Changing a minibinder one residue at a time

The target is a bacterial 2-oxo-4-hydroxy-4-carboxy-5-ureidoimidazoline decarboxylase.

Target sequence: MKLQQFNQASAAEARTLIAHCVALEDWITALVAQRPYHTVERLLQRSDALARQWEGAVLSQALSAHPRIGERGQGRGKEVQLSAGEQSGVNADDDRLKQALHVGNIAYERRFGRVFLIRAKGRSGEEILAELHRRLDNDAQQEQQEALAQLREITLLRLKETFR

Starting binder: STAKELYELVEFLAKELGIKDRKDEDILMWLIKLFVRRAKNNGGKVTKSLFEDFIYVLEKVFKKDEKELKKLFKKIAILFKNFLKKN

Backbone model:
Amino acid sequence: MKLQQFNQASAAEARTLIAHCVALEDWITALVAQRPYHTVERLLQRSDALARQWEGAVLSQALSAHPRIGERGQGRGKEVQLSAGEQSGVNADDDRLKQALHVGNIAYERRFGRVFLIRAKGRSGEEILAELHRRLDNDAQQEQQEALAQLREITLLRLKETFR
Amino acid sequence: STAKELYELVEFLAKELGIKDRKDEDILMWLIKLFVRRAKNNGGKVTKSLFEDFIYVLEKVFKKDEKELKKLFKKIAILFKNFLKKN
């Protein structure tokens, strides 16, 4: 998508063009309201600056449709399609890895009350499992900060791909 | 050895839970290793919260009734603590 299309769209249309990056209305609204952006780089910088203001309260909202790592979401929604592409490095046919991720996801959700969130693109399934085990040892505050950092990475990646 | 005692704990729980499938035994092994690691990182202590998390994950993963698992609580807790003292 061209940056000029985003800059010149109505506010309502512009929101629909970026809503897939993260399900956070305040971020979407602020990014749209600060148009125009002279370059994609400036758009990405502003996106990142807004995302660095996120606090733990946004995690439950942002994660409402996010599928678990190693488990494909059901249906044909845009979140399901994006997540499948982002997890393309995870071998879904590796039964050992799939089972370990299943147990880890349940343990993580029990401990922290939310879905385990990691930027999966560019990571192997083994790297994801290692991070899951490491982050299970975090205290609640540290894990909240790591989850927010991963949400920022995912959001930025999706925004970059939108304006490629 | 640590491996022998871990395997014995897995065999006990598999038997008590009626788990005979090799893949389900492997899942149980991963679960036990995960919670053993968390206990070791907490000074080797099995807190009430940690043990409740372990039981919750067992229930969810193996679709067992919480009341059924509560009958085994004392045995599981003793075995878990004994394993941690030796390893």

All the structures and binding outcomes here come from computation, and none has been measured in a lab.

The first mutant is L34I, in the binder's second helix, where leucine rests against the target's H133 and L136. Computed binding goes down, so the starting design remains the baseline, the best design so far. Isoleucine reaches the same residues, while the binder's R37 shifts its packing from target H133 to D137 and binder V61 meets target V103. Isoleucine is as oily as leucine but branches closer to the backbone, so the cost probably comes from shape.

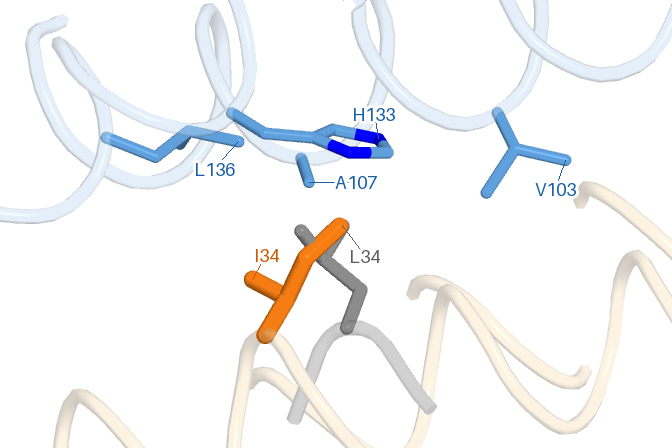
L34I near target V103, A107, H133 and L136, with the old side chain in gray, the new one in orange and target residues in blue. These views use one predicted model apiece and draw its polar contacts as dashes; the text follows the consensus of the predictions, so the two can differ.

K70R changes a lysine in the binder's fourth helix that has no lasting contact with the target. Predicted binding holds steady, and lysine stays. Arginine keeps the positive charge and finds no partner either. Elsewhere, binder V61 again meets target V103, to no evident benefit.

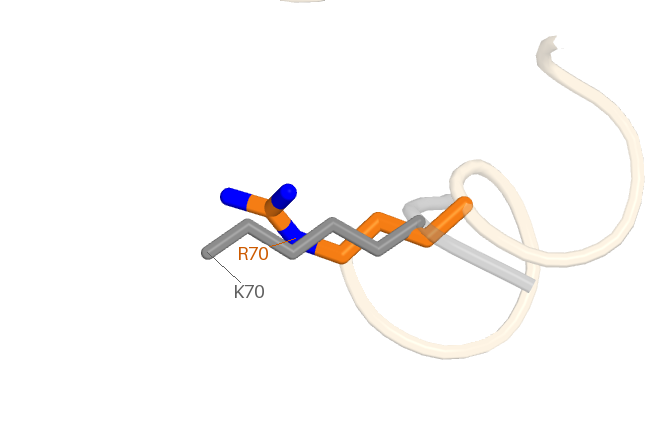
K70R, with no target residue near enough to show.

Back in the second helix, I27L replaces an isoleucine that lies against the target's Q99. The change is predicted to boost binding greatly, and this mutant becomes the baseline. Leucine still lies against Q99, and now the binder's W30 does too. Leucine generally suits a helix better than isoleucine and may help this stretch settle onto the target, though the contacts alone hardly explain so large a gain.

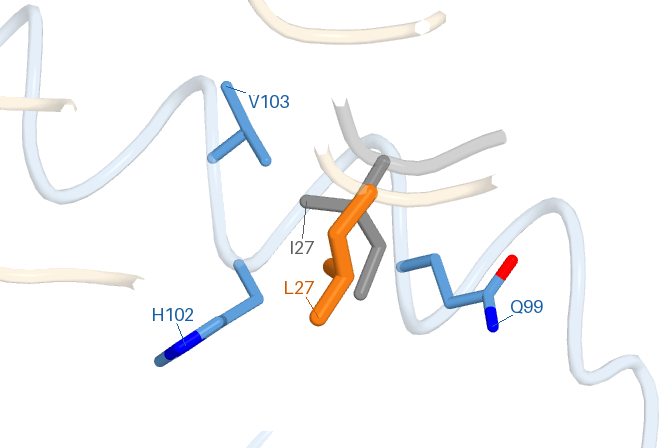
I27L beside target Q99, H102 and V103.

I55L makes the same swap in the binder's third helix, at a residue with no stable target contact. The mutant is about level with the baseline by the score and is not kept. Leucine doesn't engage the target from here either, which likely explains the flat result.

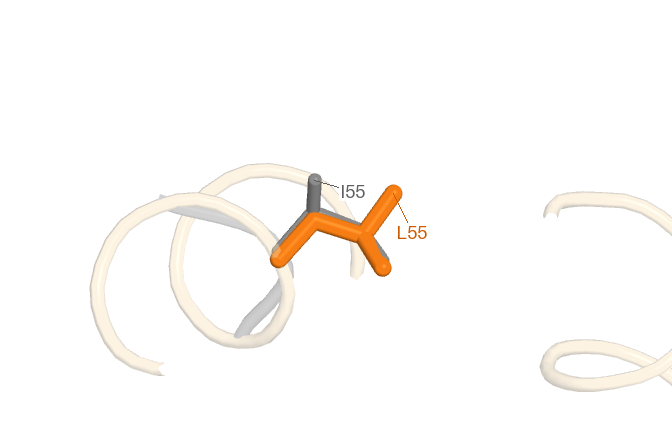
I55L, with no target residue within drawing range.

L34T puts a small, polar threonine in place of the leucine that meets target H133 and L136. Computed binding goes down sharply, and the change is dropped. Threonine only grazes those residues, and binder W30 loses its packing against target Q99. The side chain seems too short to fill the space, and its hydroxyl is a poor match for a nonpolar neighbor like L136.

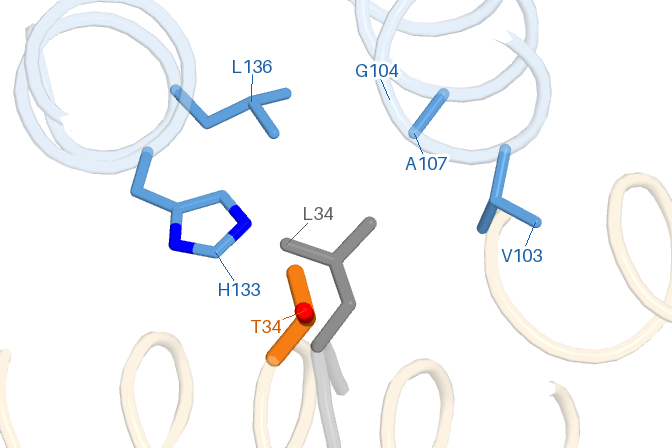
L34T among target V103, G104, A107, H133 and L136.

L31A trims a second-helix leucine that sits against the target's V103. This mutant is superior by the score, so the baseline becomes I27L/L31A. Alanine hardly reaches V103, but the surrounding contacts rearrange. Binder R38 gains a salt bridge to target D137, and binder Y56 settles against target I106, while binder F35 and V57 let go of target A107 and I106, respectively. A smaller side chain may let the helices seat themselves in a way that more than repays the lost packing.

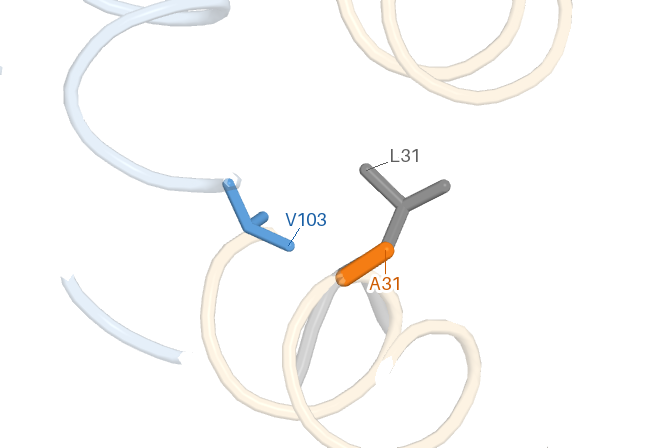
L31A opposite target V103.

D26N removes the negative charge from a second-helix aspartate that just brushes the target's Q99. Computed binding is essentially unchanged, and the baseline stands. Asparagine makes the same faint contact, suggesting that charge matters little at this edge of the interface.

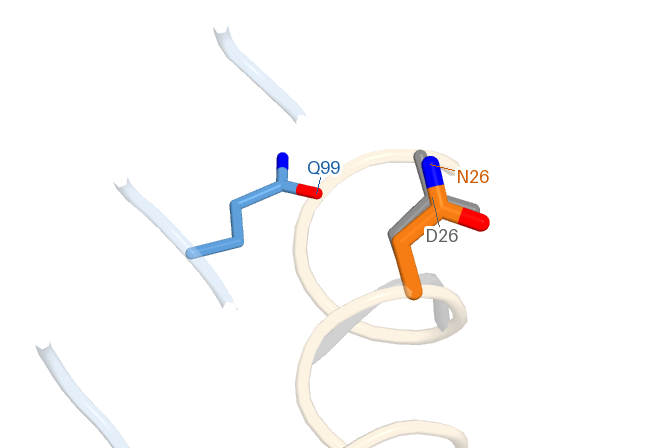
D26N next to target Q99.

In the third helix, Y56V replaces a tyrosine that leans on target I106 and R110. By the score it is roughly a tie, so tyrosine stays. Valine keeps the contact with R110 and loses I106, which the binder's neighboring V57 picks up. That handoff may be why the aromatic ring can be spared.

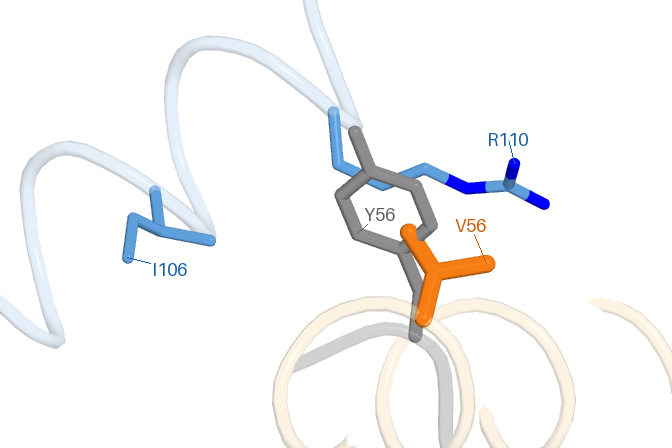
Y56V with target I106 and R110.

R37I changes a second-helix arginine that lies along the target's H133, hydrogen bonds to that residue's backbone and forms a salt bridge with target D137. The change is predicted to diminish binding and is left behind. Isoleucine manages only a light touch on H133. Its short, uncharged side chain can make neither polar interaction, which is the likely cause.

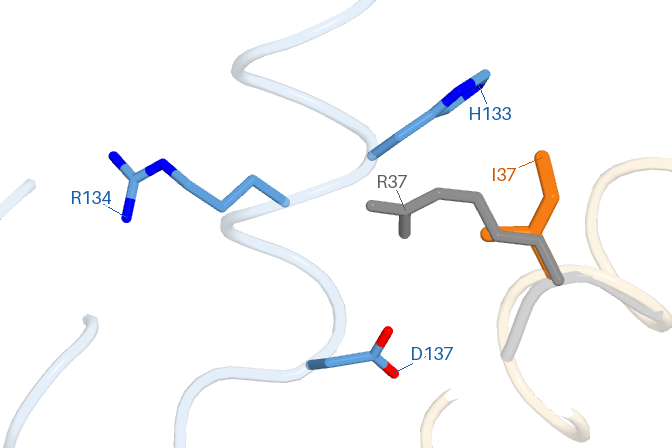
R37I facing target H133, R134 and D137.

W30I exchanges a large second-helix tryptophan that covers target Q99, A100 and V103. Predicted binding scarcely moves, and the baseline keeps tryptophan. Isoleucine reaches the same residues, so a medium-sized hydrophobic side chain appears sufficient for this patch.

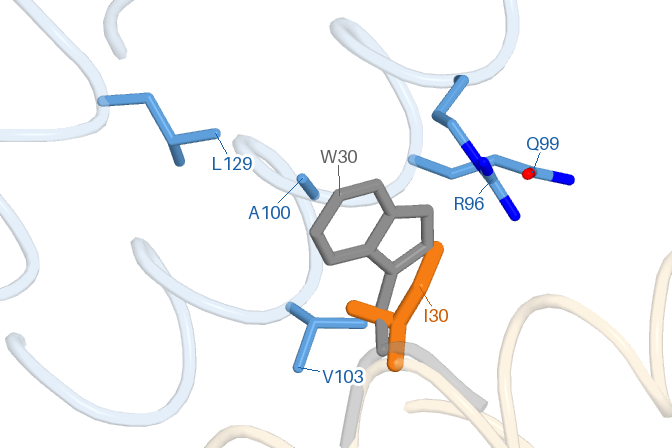
W30I amid target R96, Q99, A100, V103 and L129.

R37V puts valine in place of the arginine that links to the target's H133 backbone and D137 side chain. The mutant is inferior by the score, and arginine remains. Valine only skims H133, and new packing between binder R38 and target L136 does not make up the difference. As with isoleucine, the loss probably reflects arginine's missing reach, charge and hydrogen bond.

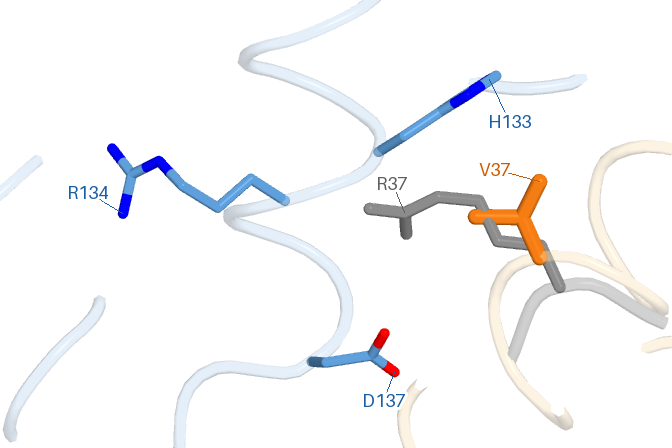
R37V alongside target H133, R134 and D137.

K60T shortens a third-helix lysine that rests on the target's I106. Computed binding stays about where it was, and the change is not carried forward. Threonine rests on I106 too, so this contact seems to need neither lysine's length nor its charge.

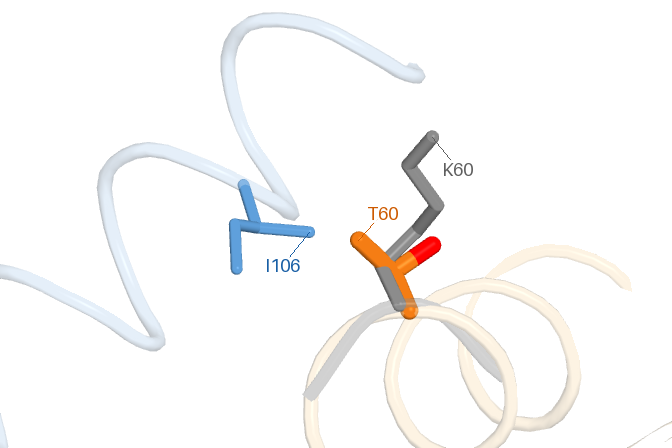
K60T beside target I106.

K63G strips the side chain from a binder loop residue that has no regular partner on the target. The change is predicted to be neutral, leaving the baseline as it is. Glycine makes no steady contact either, and any flexibility it adds appears to matter little to the interface.

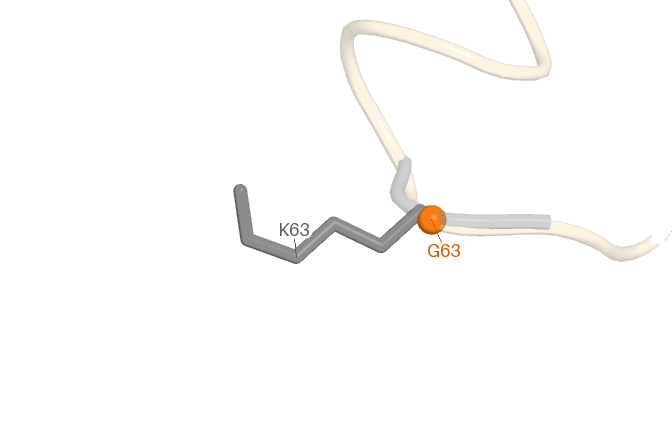
K63G, with no target residue close enough to appear.

V57M lengthens a third-helix valine that contacts the target's A107. Mutant and baseline are about equal by the score, so valine is retained. Methionine spreads across target V103, I106 and A107. Meanwhile, binder L34 and D53 lose their packing on target H133 and R110, respectively, and the salt bridge from binder R38 to target D137 disappears. The gains and losses plausibly cancel.

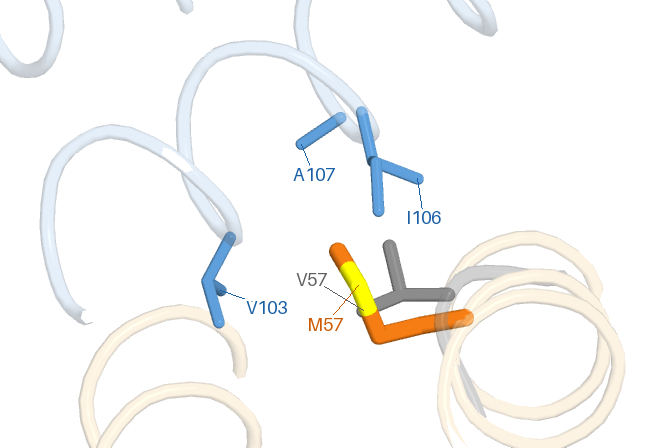
V57M near target V103, I106 and A107.

L34Y brings an aromatic ring to the spot where leucine meets target H133 and L136. It is predicted to diminish binding severely and is discarded. Tyrosine holds on to L136 but loses H133. Binder R38 also loses its salt bridge to target D137, while binder L27 picks up target V103. The ring is probably too bulky, pushing the binder into a different position. Together with the isoleucine and threonine results, this suggests a site that is selective for both size and shape.

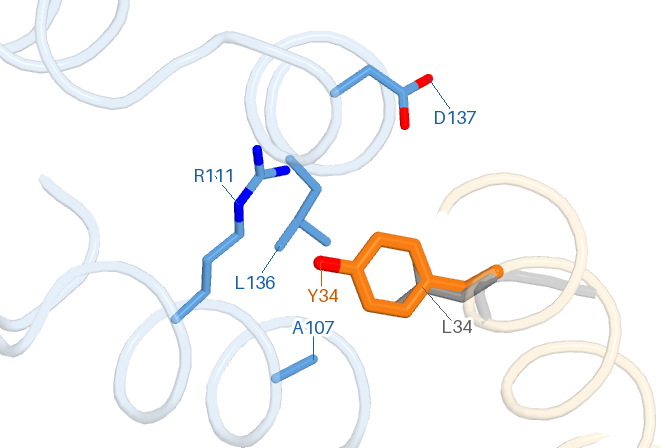
L34Y, with the old binder overlaid on the new pose, near target A107, R111, L136 and D137.

The best design overall is I27L/L31A, which is far superior to the start by the score and has a confidently predicted interface.

Final binder: STAKELYELVEFLAKELGIKDRKDEDLLMWAIKLFVRRAKNNGGKVTKSLFEDFIYVLEKVFKKDEKELKKLFKKIAILFKNFLKKN

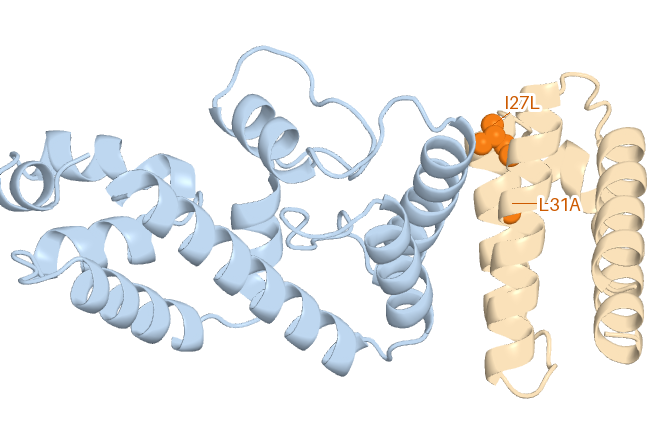
The whole final complex, with the target in pale blue, the binder in pale orange and the side chains changed by I27L/L31A as orange spheres.

For this target, the predictions favor a binder whose second helix combines closely fitted nonpolar packing with polar links to the target's H133 and D137. At binder position 34 they favor leucine, against target H133 and L136, over isoleucine and especially over threonine or tyrosine. At position 37 they favor arginine, which reaches both the H133 backbone and D137, over short hydrophobic residues. Binder R38 and N41 also engage D137 in the model, and binder D53 pairs with target R110, though none of these was changed to test its contribution.

Earlier in the second helix, computed binding benefits most from leucine at position 27, against target Q99, and also from a small alanine at 31, opposite target V103. Position 30 accepts either tryptophan or isoleucine. In the third helix, positions 56, 57 and 60 cover the target's I106, A107 and R110, and each tolerates the one alternative tried. Changes away from the interface bring no predicted gain. The predictions argue mainly against disturbing the binder's L34 and R37, and against assuming that a bigger side chain with wider contact will be an improvement.